# Tracing a nanobody's interface with a DUF4406 domain-containing protein

The starting design was a 115-residue nanobody with no reliably predicted position on its target, a DUF4406 domain-containing protein from Bacillota.

Target sequence: MKKLFISCPMKDKSNAEIIETRNTILERVKLATGEDDLELIDSFFQGAPHDATPLWFLGKSLELLSTADIVAFGPDWDKYRGCKMEHECAKKYGFKILLPEDYYPHCCG

Starting nanobody: QVQLVESGGGLVQAGGSLRLSCAASGFISPSSIMAWYRQAPGKEREWVAAIFIGDGRTKYADSVKGRFTISRDNAKNTVYLQMNSLKPEDTAVYYCYVLSERKYWGQGTQVTVSA

Nothing was measured in a lab: all structures and outcomes were computed predictions. Each variant was made from, and compared with, the best design so far, called the baseline. Residues are numbered sequentially along each chain, without an antibody numbering scheme.

## 1. Leu99Phe

Predicted binding strength for the Leu99Phe variant was far higher than for the starting design. The nanobody now took a defined position, with Phe99 in CDR3 lying against Thr24, Glu27, Arg28 and Leu31 on a target helix. A flat aromatic ring probably covered this surface better than branched leucine could. The mutation was carried forward.

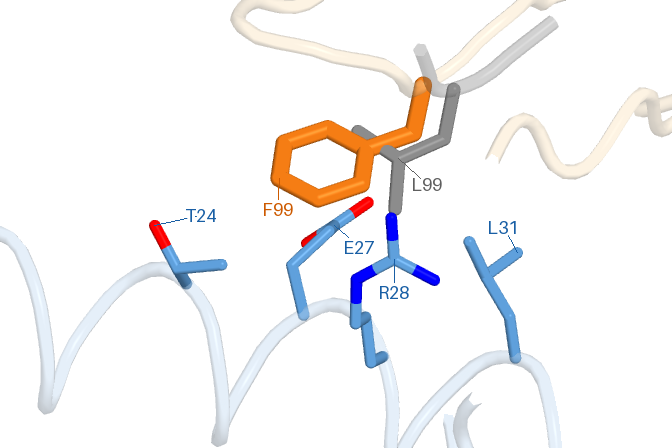
Leu99Phe, with the old side chain in gray, the new one in orange, and target Thr24, Glu27, Arg28 and Leu31 in blue. Dashes in these pictures mark polar contacts in a single prediction; the text counts only contacts that most of the models share.

## 2. Tyr97Leu

Variant Tyr97Leu was modelled as an improved binder. In CDR3, tyrosine had contacted target Leu31 and hydrogen-bonded to target Glu27, whereas leucine kept only the nonpolar contact. Elsewhere, binder Trp47 gained contact with target Thr33 and lost a backbone hydrogen bond to target Asp36, while binder Lys103 stopped packing against target Glu27. The smaller side chain may have let the nanobody settle more favorably, despite the lost bonds. Leu97 joined the baseline.

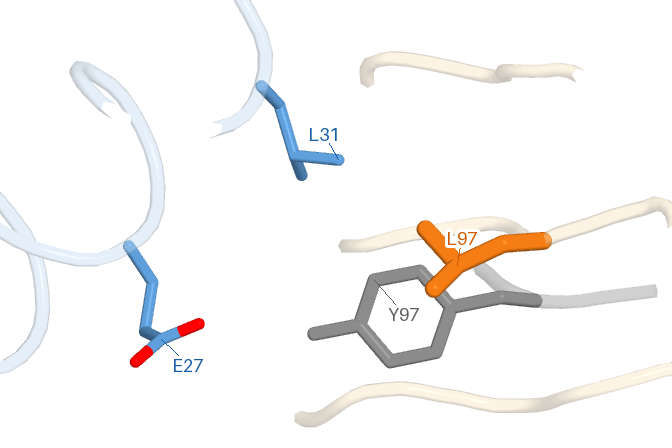
Tyr97Leu beside target Glu27 and Leu31.

## 3. Lys59Arg

For Lys59Arg, the predicted consequence was a large loss in complex formation. Lys59 in CDR2 had only grazed target Ala32, yet with arginine the nanobody could no longer be placed reliably. The charge was unchanged, and so slight a contact did not explain the result. Lys59 stayed.

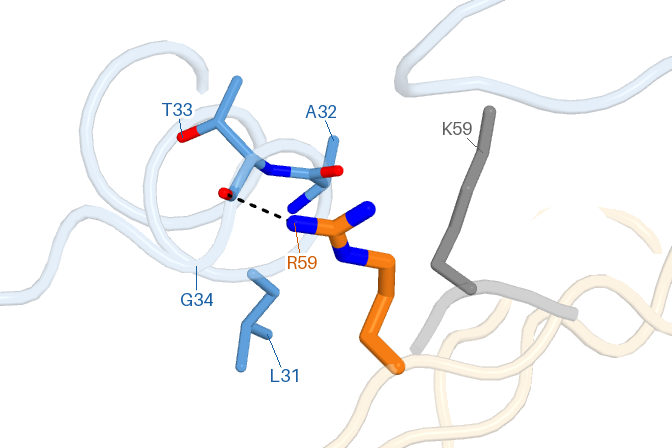
Lys59Arg with target Leu31, Ala32, Thr33 and Gly34.

## 4. Arg57His

Computed binding strength for Arg57His was lower than for the baseline. Arg57 in CDR2 had hydrogen-bonded to the backbone of target Glu101 and Tyr104 and rested against His106, near the target's C-terminus. Histidine merely brushed Glu101. It probably lacked the reach and the multiple donors that let arginine bridge two backbone sites, and it was not kept.

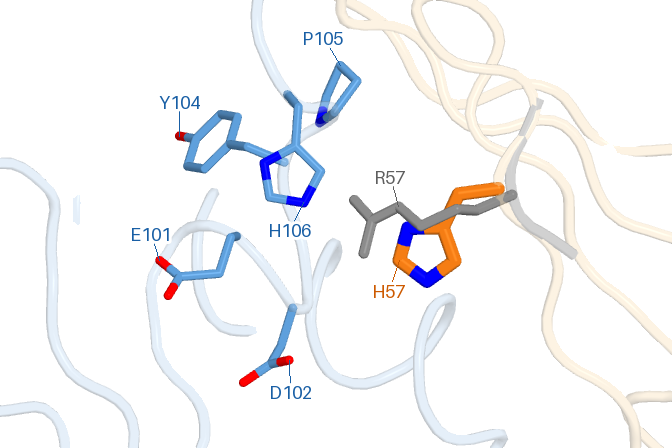
Arg57His with target Glu101, Tyr104 and His106.

## 5. Ser31Glu

Variant Ser31Glu behaved as a better binder in the prediction. This CDR1 position made a backbone hydrogen bond to target Arg28 both before and after, so the contacts did not account for the gain. Longer-range attraction between the new carboxylate and the positive arginine was one possibility. Glu31 entered the baseline.

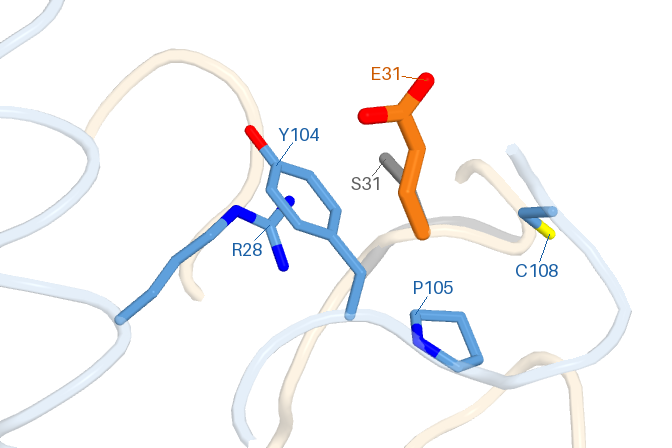
Ser31Glu with target Arg28, Tyr104, Pro105 and Cys108.

## 6. Gly54Glu

Gly54Glu brought a predicted loss in complex formation. Gly54 in CDR2 had lightly touched Pro105 and Cys107 in the target's C-terminal loop. Glutamate packed against target Pro105 and Cys108, and binder Tyr37 gained contact with target Asp36. The added packing may have been outweighed by the cost of confining a charge or losing glycine's backbone freedom. Gly54 was retained.

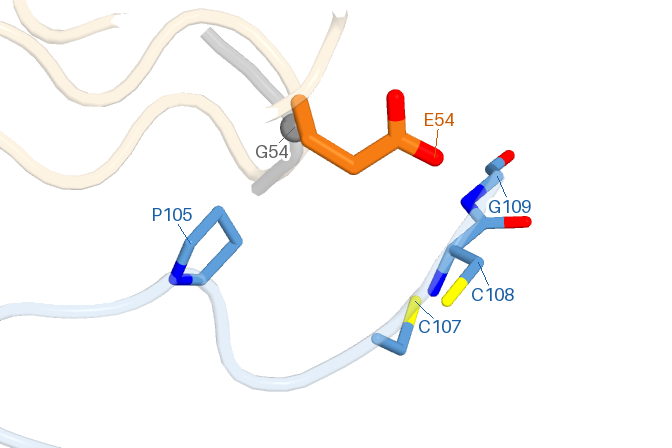
Gly54Glu near target Pro105, Cys107, Cys108 and Gly109.

## 7. Phe52Leu

Binding for Phe52Leu was predicted to be far weaker than for the baseline. Phe52 in CDR2 had spanned target Asp102, Tyr103, Tyr104 and Pro105, where a helix gives way to the terminal loop. Leucine reached only Tyr103 and Pro105. It preserved hydrophobicity but apparently could not replace the ring's broad face, so Phe52 stayed.

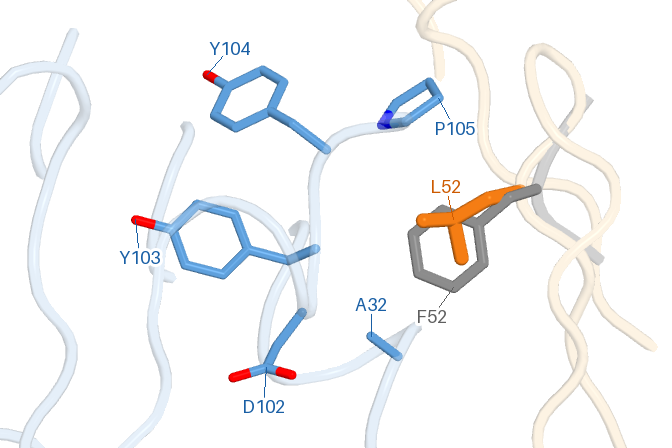
Phe52Leu with target Asp102, Tyr103, Tyr104 and Pro105.

## 8. Leu97Gly

Variant Leu97Gly was modelled as a compromised binder. Leu97 had rested on target Leu31, while glycine made no consistent contact with the target. Binder Phe99 also lost its hold on Leu31, suggesting that the two CDR3 side chains worked as one hydrophobic patch. The baseline kept Leu97.

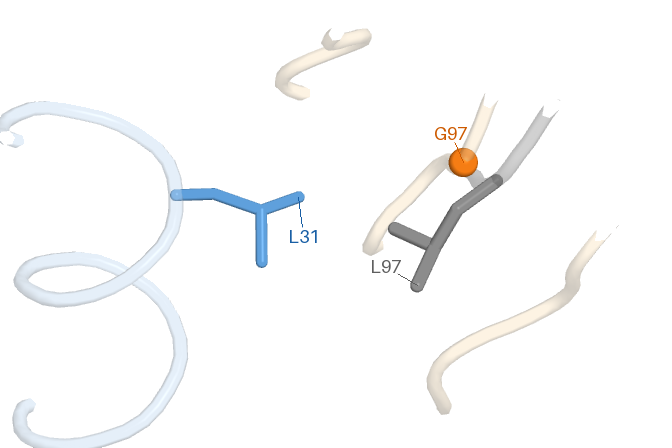
Leu97Gly beside target Leu31.

## 9. Ile33Gly

The computed consequence of Ile33Gly was a large loss in complex formation. Ile33 in CDR1 had pressed against target Arg28 and Leu31, and without its side chain no dependable arrangement emerged. Glycine probably left a gap over the helix and may also have loosened the binder's own backbone. The mutation was discarded.

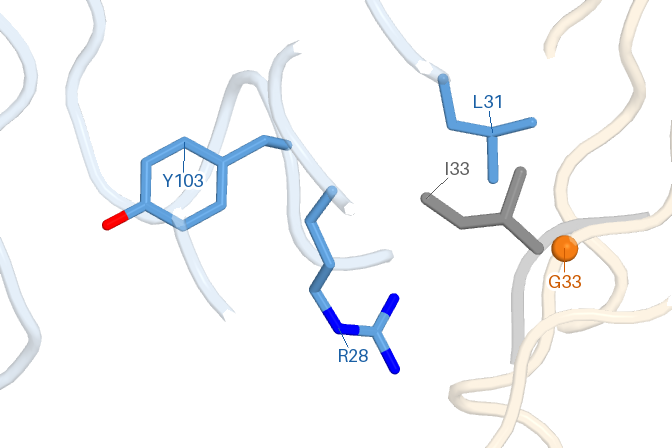
Ile33Gly with target Arg28, Leu31 and Tyr103.

## 10. Phe99Trp

Expected binding strength for Phe99Trp fell far below the baseline. Tryptophan still met target Glu27, Arg28 and Leu31 but lost Thr24, while binder Tyr37 picked up contact with target Asp36. The larger ring system thus reached less of the helix, perhaps because it could not sit at the same angle. Phe99 remained.

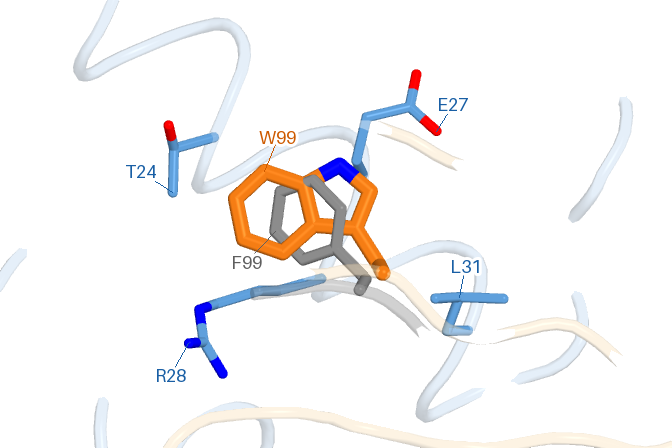
Phe99Trp against target Thr24, Glu27, Arg28 and Leu31.

## 11. Glu31Phe

Variant Glu31Phe behaved as a poorer binder in the prediction. The backbone hydrogen bond to target Arg28 persisted, so the contacts again offered no explanation. Glutamate had now outperformed both a small polar residue and a large nonpolar one, consistent with a role for its charge, and it was kept.

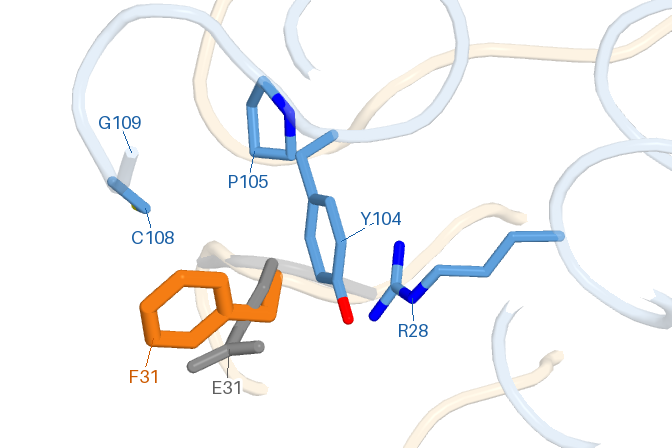
Glu31Phe with target Arg28, Tyr104, Pro105 and Cys108.

## 12. Phe99Leu

Phe99Leu, a return to the starting residue, gave a predicted loss in complex formation. Leucine contacted target Glu27, Arg28 and Leu31 but missed Thr24, and binder Tyr37 shifted its packing from target Leu31 to Asp36. Both leucine and tryptophan had now failed to reach Thr24, suggesting that phenylalanine's particular shape suited the site. The baseline was unchanged.

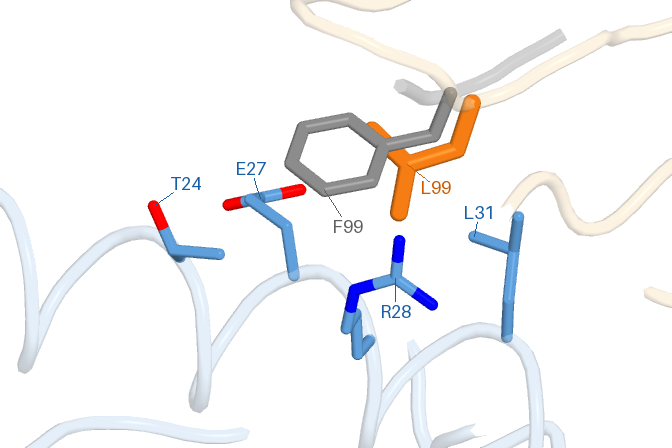
Phe99Leu against target Thr24, Glu27, Arg28 and Leu31.

## 13. Leu97Asn

Modelled binding strength for Leu97Asn was lower than for the baseline. Packing against target Leu31 dwindled to a glancing touch. Asparagine is close to leucine in size but polar, so the position appeared to need nonpolar surface as well as moderate bulk. Leu97 stayed.

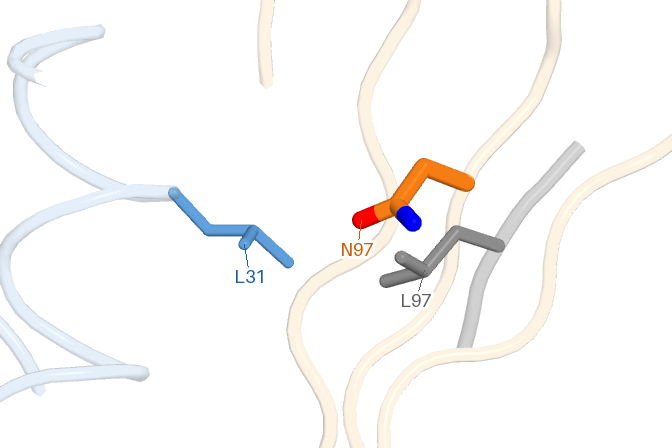
Leu97Asn beside target Leu31.

## 14. Phe52Tyr

Variant Phe52Tyr was predicted to be a severely compromised binder. Phenylalanine had fitted against target Asp102 through Pro105, but one added hydroxyl left the nanobody without a trustworthy placement. The site may have offered that group neither room nor a hydrogen-bond partner. Phe52 was retained.

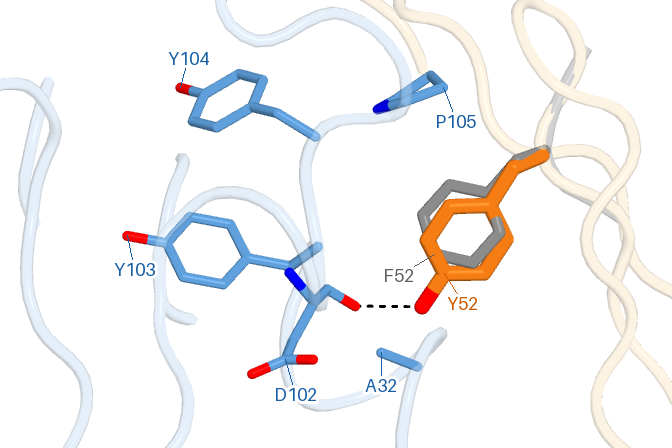
Phe52Tyr with target Ala32 and Asp102 through Pro105.

## 15. Gly54Arg

For Gly54Arg, the modelled effect on complex formation was a large loss. Glycine had just skimmed target Pro105 and Cys107, and with arginine the complex became uncertain altogether. Since both charges had now fared worse here, bulk or backbone geometry seemed a likelier cause than the sign of the charge. The mutation was dropped.

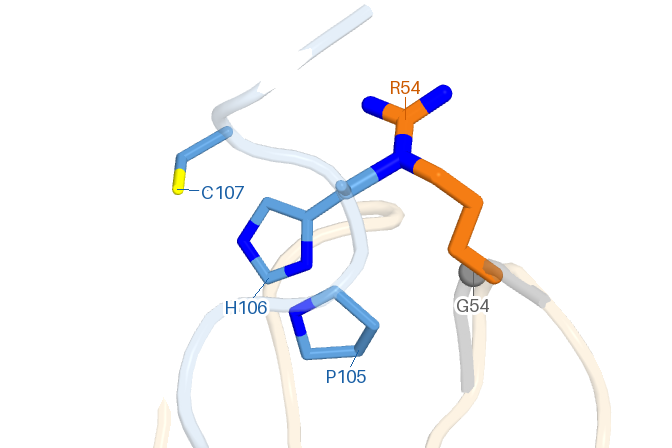
Gly54Arg near target Pro105, His106 and Cys107.

## 16. Asp55Ser

Predicted binding strength for Asp55Ser was far lower than for the baseline. Asp55 in CDR2 had leaned on target Pro105 and hydrogen-bonded to the backbone of target His106. Serine made only faint contact with target His106, Cys107 and Cys108. Binder Arg57 also lost its bond to the target Tyr104 backbone and its packing against His106, so the aspartate may have helped position that arginine. Asp55 stayed.

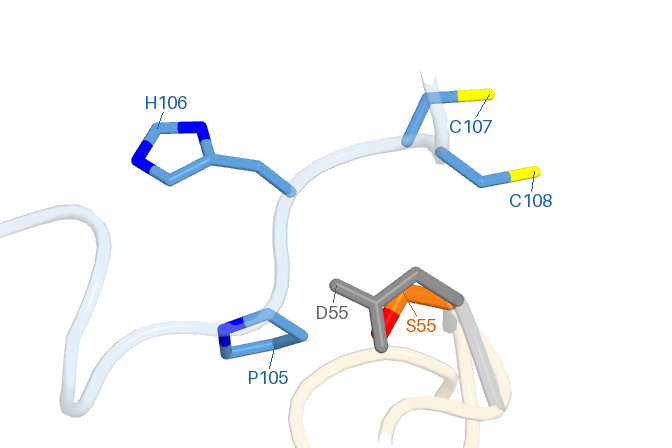
Asp55Ser with target Pro105, His106, Cys107 and Cys108.

## 17. Gly54Asp

Variant Gly54Asp was modelled as a much poorer binder. Aspartate packed against target Pro105 but lost glycine's light contact with target Cys107. Even a short side chain was unfavorable, which fitted a need for glycine's small size or flexibility, although only charged replacements had been tried. Gly54 remained.

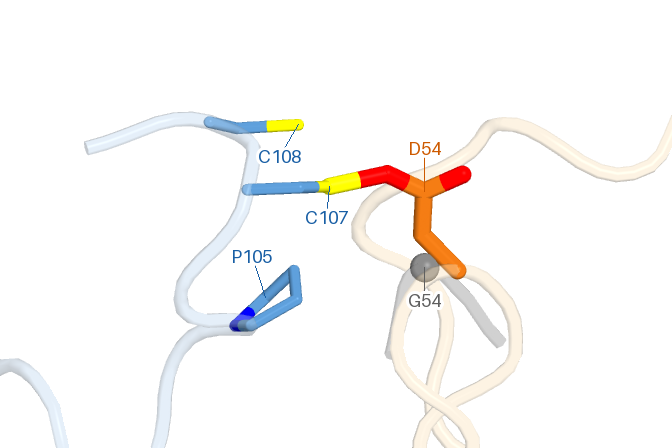
Gly54Asp near target Pro105, Cys107 and Cys108.

## The resulting design

The best design combined Ser31Glu, Tyr97Leu and Leu99Phe. It had a confidently modelled interface and was predicted to bind far better than the starting nanobody.

Final nanobody: QVQLVESGGGLVQAGGSLRLSCAASGFISPESIMAWYRQAPGKEREWVAAIFIGDGRTKYADSVKGRFTISRDNAKNTVYLQMNSLKPEDTAVYYCLVFSERKYWGQGTQVTVSA

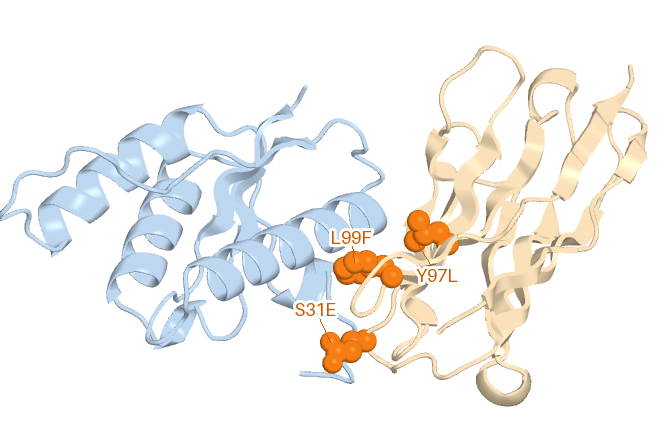
The whole final complex, with the target in pale blue, the binder in pale orange, and the side chains from Ser31Glu, Tyr97Leu and Leu99Phe as orange spheres.

## What this target wants from a binder

The predictions favored a binder that covered two target surfaces. The first was the helix bearing Thr24, Glu27, Arg28 and Leu31, which suited closely fitted nonpolar side chains. Binder Phe99 lay along it, Ile33 met Arg28 and Leu31, and Leu97 added further cover for Leu31. Glutamate was preferred at binder position 31, possibly for its charge. Several unmutated binder residues also took part in the final model: Lys103 formed a salt bridge with target Glu27, Tyr37 contacted target Leu31 and hydrogen-bonded to Asp36, and Trp47 bonded to the target Leu31 backbone while resting on Thr33 and Gly34.

The second surface was the target's C-terminal stretch from Glu101 onward, held by CDR2. Here the predictions favored an unsubstituted phenyl ring at binder position 52, glycine at 54, and Asp55 and Arg57 to hydrogen-bond to the target backbone.

On the binder, they disfavored removing the side chains at 33 or 97, making 97 polar, placing a charged residue at 54, and shortening the side chains at 55 or 57. They also argued against assuming that similar residues are interchangeable, since Lys59Arg, Phe52Tyr and Phe99Trp each caused a large loss in predicted binding.